Side-chain swaps in an antibody Fv against RsfS

The target is the ribosomal silencing factor RsfS from a Clostridiales bacterium. The site takes in part of its beta sheet, the neighboring loops and a helical stretch toward the C-terminus.

Target sequence: MNEAISRGYNDNEQYAKLPSLSGTSPQELAEALRDILDQKKGRDIRVLFVADKTPIADYFVLCTGTSTTQIKGLTDELEYRTGLRGLPPLVIEGRGNGSWVLLDFGSVIVHIFSQQAREFYNLDKLYGPAEAENITETDTKAEETK

Starting Fv: VH: QVQLQQSGPGLVKPSGTLSLTCAVSGASISDINEWSWVRQSPGRGLEWIGGIMIGGITNYSPSLKSRVTMSVDQPKNQFSLHLTSVTAADTAVYYCARVDDFAMYWGQGTLVTVSS VL: DIQLTQSPSSLSVSVGDRVTITCRASQAISKFLAWYQQKPGKAPKLLLYAVSTLESGVPSRFSGSGSGTDFTLTISSLQPEDFATYYCQHGGLEFFFGGGTKVEIK

This is the structural model for those sequences.
């Protein structure tokens, strides 16, 4: 039996029961993307509400991959699963980069970093809560804009 | 307001190195931003050269990558461009820029002429 | 590799005219699209980002729209200070610019 055919059939059975991602709220989409990354062992996953800081998206989902291979695997899995659920990424930028991959889903943007890039770009600080009011990953909220 | 002030020589000999510096005021360069260089010539229009993030992570235009380096000097609150092995095709106005939400805020520009 | 094609490359218009400039991407792009105004001898100035968000201090006669591959900049009633060259830009890990649209006095 062809493994590619078998995966396709089994994945349709597993994922066909899940709601379509097309038309979900931005928060529901961000949470679904977080869950895929978590199931694939992405590290330091944070969901940031950013609508009050930038018009670019409503949410950022940040994730750390432990290797170039894992970053590719996380990217591929997001593209694959979201495609099966009716909302493939509009754009993927940085494939093969090894440090930072960006997946644009419209209202939600996923950023997958190497550990080094995560620390240097520091989107957690730029788009997260103000330094004096640090909170847990699940308590993302808007701070006064600069 | 964040202000960008460019400096560097406007004349470079062929096969030499173009070197430009952009001084940042009104904010610390150690704040998290991408810092970028773009050039403009009549034949090419606007052309992105590359960018640098705090911590030294760079991303360069594929067409220029072999000749470009960028750096940040945190004590001086500056970032710099070096382009090696220049030819007349590198004659352009060079701009530094602060990148925010993938849009650019530009310095004043420096005309660099590559000529004997 | 993404290419941005602006049209028209130039236009002659009068004060008070409605001006529409288009930017077409060679493939679908995200909403990281900006518009710049450049006057002779000056650096480009940011007008709009994220397709349609006005930069602070930019007059409301400027507006942007579009998605996918097709984007527009509109000046609802051209003013004397609006004669300039306009550029679109898509940004992400790499940055791409349109070829420009020169808006001239008729």

All structures and binding outcomes here come from computation, and none has been measured. Numbering is sequential along each chain, not by an antibody scheme. Binder residues are labeled heavy or light, and unlabeled residues are the target's. Each variant is compared with the baseline, the best design up to that point.

The first variant combines heavy I32S in CDR-H1 with light A50N in CDR-L2. Heavy I32 has no consistent target contact, while light A50 rests against P55. Predicted binding is reduced. Light N50 hydrogen bonds to Y127 and heavy S32 grazes F120 and N122, but the pose shifts, separating light Y49 from P55, heavy M53 from Y121 and heavy D101 from T54. The new bond probably does not repay those losses.

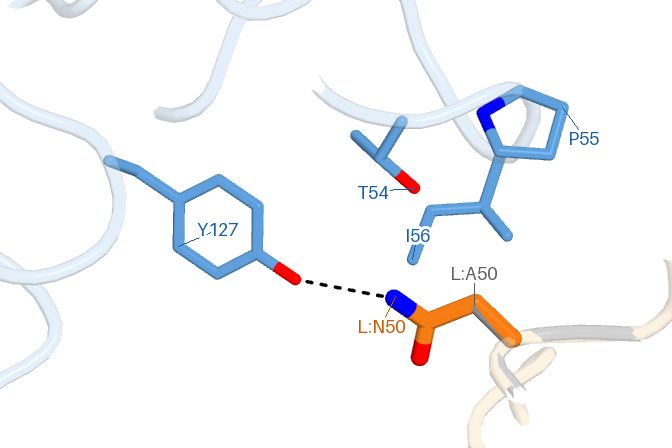
Light A50N near T54, P55, I56 and Y127, with the old binder laid onto the new pose, the old side chain gray, the new one orange and target residues blue. Only one of the repeated predictions is pictured each time, with dashes for its possible hydrogen bonds; a bond that most other predictions lack is treated as absent in the text.

Next, heavy I32P is paired with light L93I in CDR-L3. Light L93 lies against W100 and hydrogen bonds through its backbone to E93. Predicted binding is essentially unchanged. Heavy P32 reaches K125 and L126, while light I93 keeps W100 and trades its backbone bond for one to Y121. Either branched hydrocarbon seems able to cover the tryptophan. Neither swap is kept.

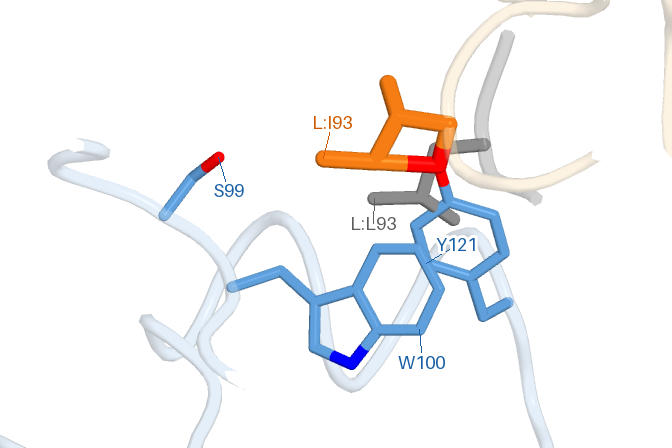
Light L93I near S99, W100 and Y121, with the old binder laid onto the new pose.

Heavy I32N comes with light F32H in CDR-L1, where the phenylalanine covers I56, L102 and I109. This variant is expected to be a much weaker binder. It cannot be placed on the target with confidence, so its contacts are unknown. A polar imidazole plausibly suits that aliphatic patch poorly, although the heavy swap may contribute.

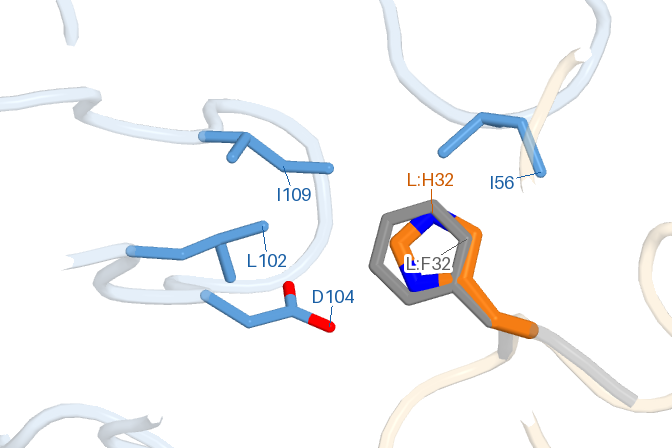
Light F32H near I56, L102, D104 and I109, with the variant laid onto the baseline pose.

Another variant carries heavy N33L, heavy M53F and light T53K. Heavy N33 has no regular partner, heavy M53 in CDR-H2 sits against W100 and Y121, and light T53 in CDR-L2 touches P55. The set is predicted to destabilize the complex severely. No reliable pose emerges. A rigid ring may not fit where flexible methionine does, and lysine brings length and charge to a nonpolar contact.

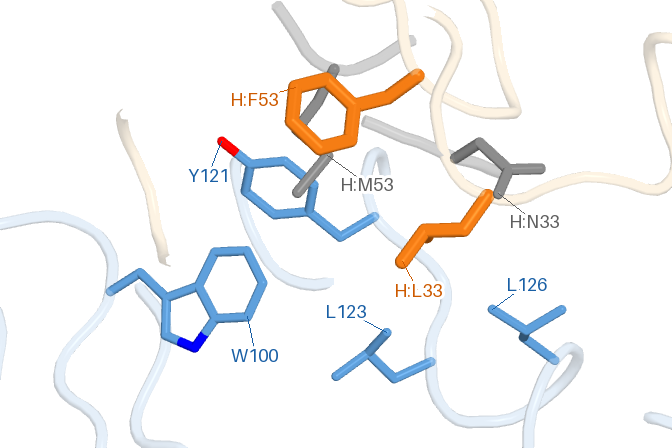
Heavy N33L and heavy M53F near W100, Y121, L123 and L126.

Heavy I54Y in CDR-H2 is tried with light T53A. The isoleucine only brushes F120, and the threonine meets P55. Predicted binding is improved. Heavy Y54 hydrogen bonds to N122, and light A53 still touches P55, suggesting that a methyl group is enough there. Elsewhere, heavy F102 gains L123 and light K31 forms a salt bridge with D104. The credit cannot be divided, and both swaps enter the baseline.

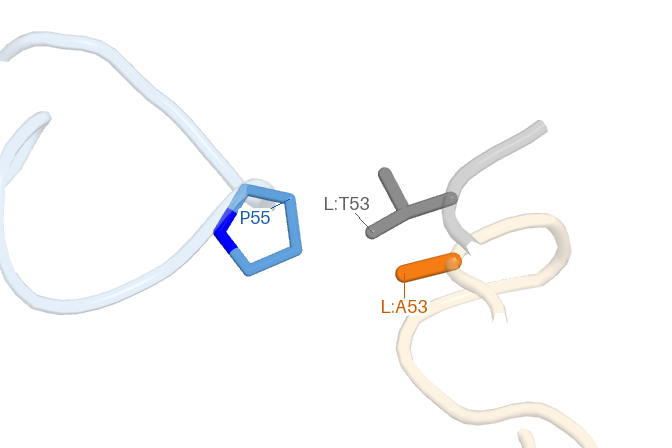
Light T53A beside P55.

Heavy D101E in CDR-H3 joins light S30R and light F32Y in CDR-L1. Heavy D101 hydrogen bonds to T54 and Y127, light S30 bonds to E93 and touches L102, and light F32 covers I56 and L102. A far weaker binder is expected. With no dependable pose, the cause is open: glutamate may overshoot its partners, arginine may crowd the sheet, or tyrosine may push a hydroxyl into a nonpolar patch.

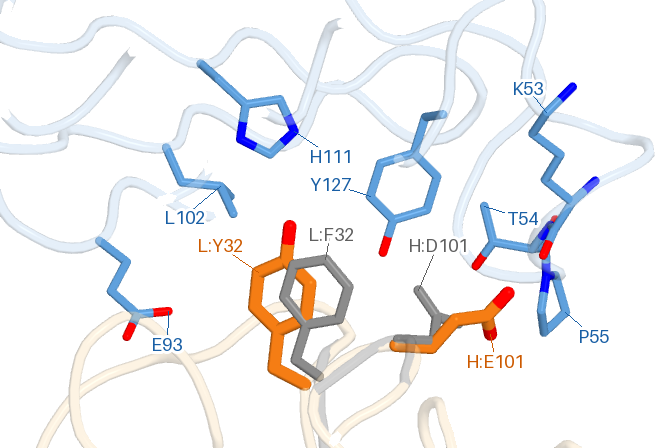
Light F32Y and heavy D101E near K53, T54, P55, E93, L102, H111 and Y127, with the variant laid onto the baseline pose.

Heavy Y54K and light A53N replace the tyrosine bonded to N122 and the alanine against P55. Predicted binding is sharply reduced. The variant's placement is too uncertain to read. The lysine gives up an aromatic surface and could be repelled by nearby K125, while a polar amide likely offers little to a proline ring.

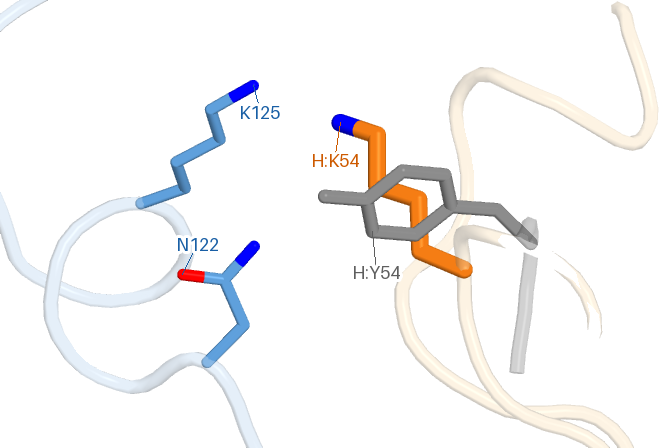
Heavy Y54K near N122 and K125, with the variant laid onto the baseline pose.

Heavy M53L is combined with heavy F102Y in CDR-H3. In the baseline, the methionine contacts F120 and Y121, and the phenylalanine contacts W100, Y121 and L123. The pair is predicted to destabilize the complex strongly. Heavy L53 retains only Y121 and heavy Y102 only W100, and light L93 loses a backbone bond to Y121. Heavy Y54 gains a backbone bond to F120, but thinner coverage of the aromatic cluster appears to matter more.

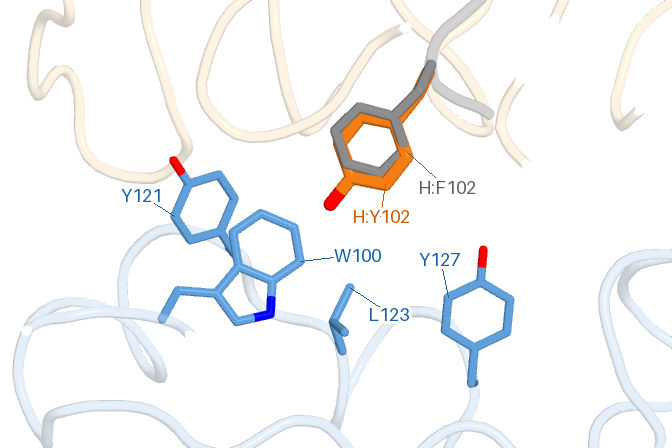
Heavy F102Y near W100, Y121, L123 and Y127.

Light S30G and light F32L alter the serine that contacts E93 and L102 and the ring lying over I56 and L102. The result is expected to be a stronger binder. The pose shifts, with light L32 against I56 and I109 and light G30 skimming L90 and D104. Heavy M53 gains W100 and A117, and heavy N33 meets Y121, though heavy F102 leaves L123. Smaller side chains in CDR-L1 may let the heavy chain settle more closely. Both swaps are carried forward.

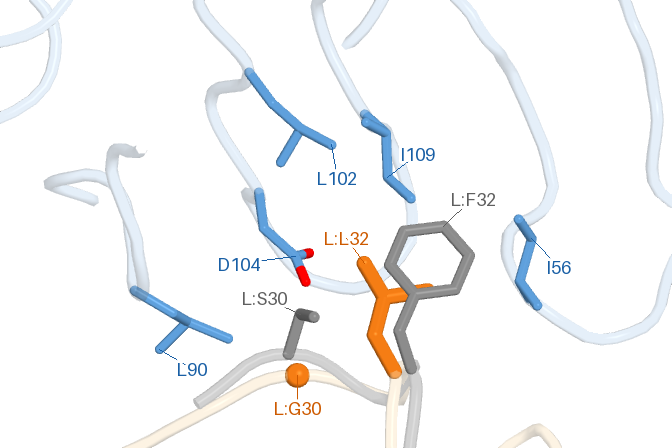
Light F32L and light S30G near I56, L90, L102, D104 and I109, with the old binder laid onto the new pose.

The next variant has heavy N33D, heavy Y54F and light I29V, at positions that touch Y121, F120 and V91 respectively. Predicted binding is greatly reduced. Heavy F54 keeps F120, but heavy D33 loses its contact, light V29 hardly reaches V91, and heavy M53 comes away from A117 and F120. A charge beside the aromatic cluster and a shortened side chain over the sheet are both plausible causes.

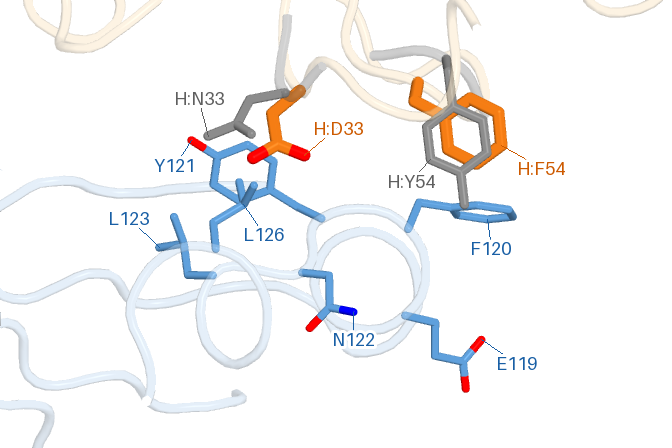
Heavy N33D and heavy Y54F near E119, F120, Y121, N122, L123 and L126.

Heavy F102Y returns, now with light L33F and light F96R. Heavy F102 currently lies against I56, W100 and L102, and neither light residue consistently touches the target. Together the swaps are predicted to stabilize the complex. Heavy Y102 contacts I56 and hydrogen bonds to H111, heavy N59 bonds to N97, and light L32 gains L102, while light H90 exchanges its E93 bond for contact with V91. The shifted pose may give the tyrosine a partner it lacked earlier, though the earlier loss could also stem from heavy M53L. Light F33 and light R96 remain off the target, so any effect of theirs is probably indirect. All three join the baseline.

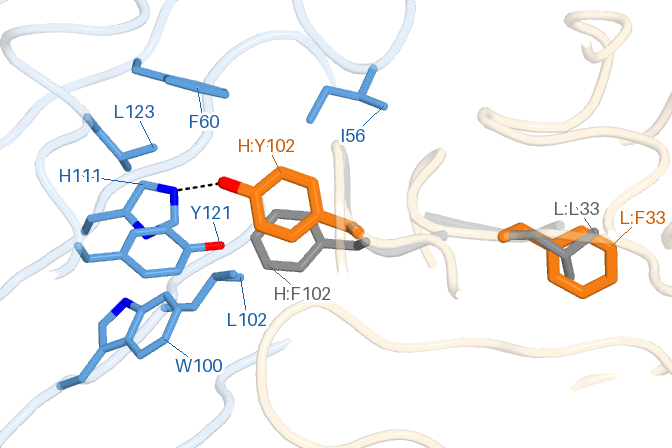
Heavy F102Y and light L33F, shown with I56, F60, W100, L102, H111, Y121 and L123.

Heavy N33L, heavy M53D and heavy G55A are tested together. The asparagine touches Y121, the methionine spans W100, A117, F120 and Y121, and the glycine just grazes F120. A weaker binder is expected. Heavy L33 finds W100 and L123, but heavy D53 and heavy A55 make no lasting contact, heavy I57 leaves F120, and the N97 bond disappears. A short carboxylate is likely a poor substitute for methionine among these nonpolar groups.

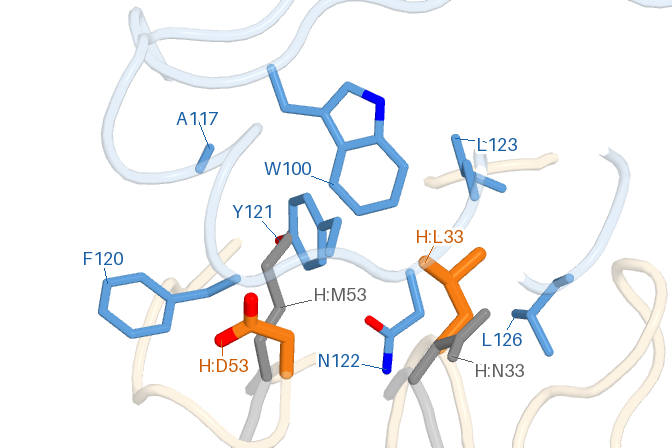
Heavy M53D and heavy N33L near W100, A117, F120, Y121, N122, L123 and L126.

Light I29W and light A53M enlarge the residues touching V91 and P55. Predicted binding is heavily reduced. Both new side chains keep those partners, and light K31 gains I56, so the contacts do not explain the loss. Strain from the added bulk is one possibility.

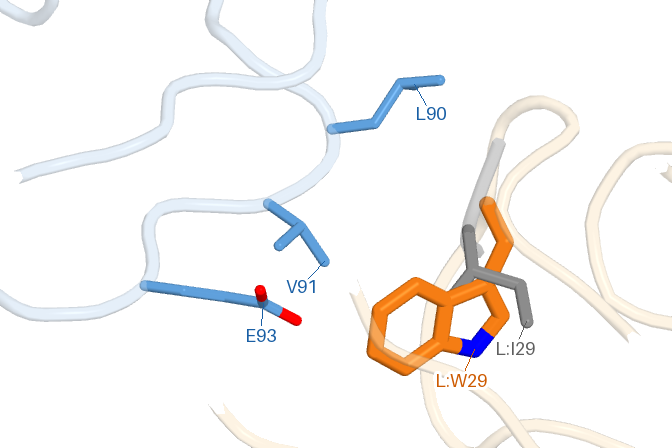
Light I29W near L90, V91 and E93.

Heavy Y102L is combined with light G30N and light G92S. The tyrosine contacts I56 and bonds to H111, light G30 skims L90 and D104, and light G92 in CDR-L3 makes a backbone bond to E93. These swaps are predicted to destabilize the complex substantially. Light N30 bonds to D104 and light S92 preserves the E93 bond, but heavy L102 touches only P55. Heavy M53 also loses A117 and F120, and heavy N33 loses Y121. Leucine cannot supply the bond to H111, and the added light-chain side chains may disturb the fit.

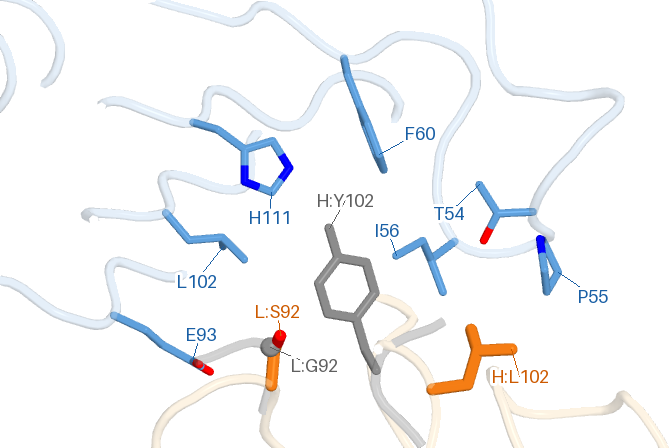
Heavy Y102L and light G92S, shown with T54, P55, I56, F60, E93, L102 and H111.

The best design overall carries heavy I54Y and F102Y with light S30G, F32L, L33F, T53A and F96R. Its interface is modeled with confidence, and it is expected to be a much stronger binder than the starting Fv.

Final Fv: VH: QVQLQQSGPGLVKPSGTLSLTCAVSGASISDINEWSWVRQSPGRGLEWIGGIMYGGITNYSPSLKSRVTMSVDQPKNQFSLHLTSVTAADTAVYYCARVDDYAMYWGQGTLVTVSS VL: DIQLTQSPSSLSVSVGDRVTITCRASQAIGKLFAWYQQKPGKAPKLLLYAVSALESGVPSRFSGSGSGTDFTLTISSLQPEDFATYYCQHGGLEFRFGGGTKVEIK

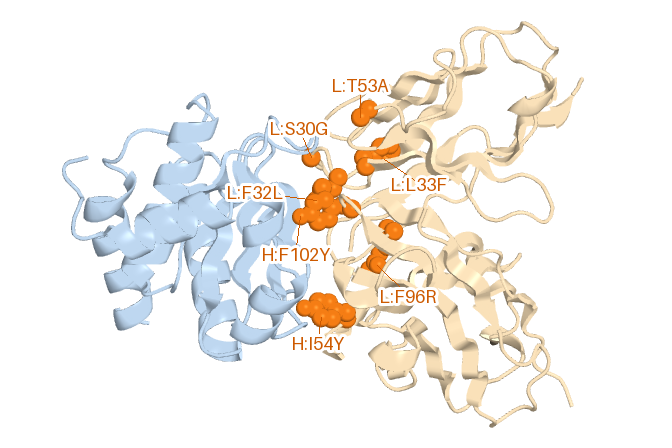
The whole final complex, with the target pale blue, the binder pale orange and side chains that differ from the start as orange spheres.

The predictions favor nonpolar coverage of two regions, though every swap is tested in company, which makes single-position preferences tentative. Around W100, A117, F120 and Y121, they favor flexible methionine at heavy 53, supported by heavy Y54, heavy I57, neutral heavy N33 and light L93. Across P55, I56, L102 and I109, they favor leucine at light 32 and small alanines at light 50 and 53, with glycine at light 30 and isoleucine at light 29 beside V91.

The favored polar contacts are heavy D101 to T54 and Y127, heavy Y102 to H111 in the final pose, heavy N59 to N97, and the CDR-L3 backbone to E93. The predictions argue against acidic residues beside the aromatic cluster, replacing heavy M53, polar rings at light 32, larger side chains at light 29, 30 or 53, and new hydrogen bonds that come at the cost of established packing.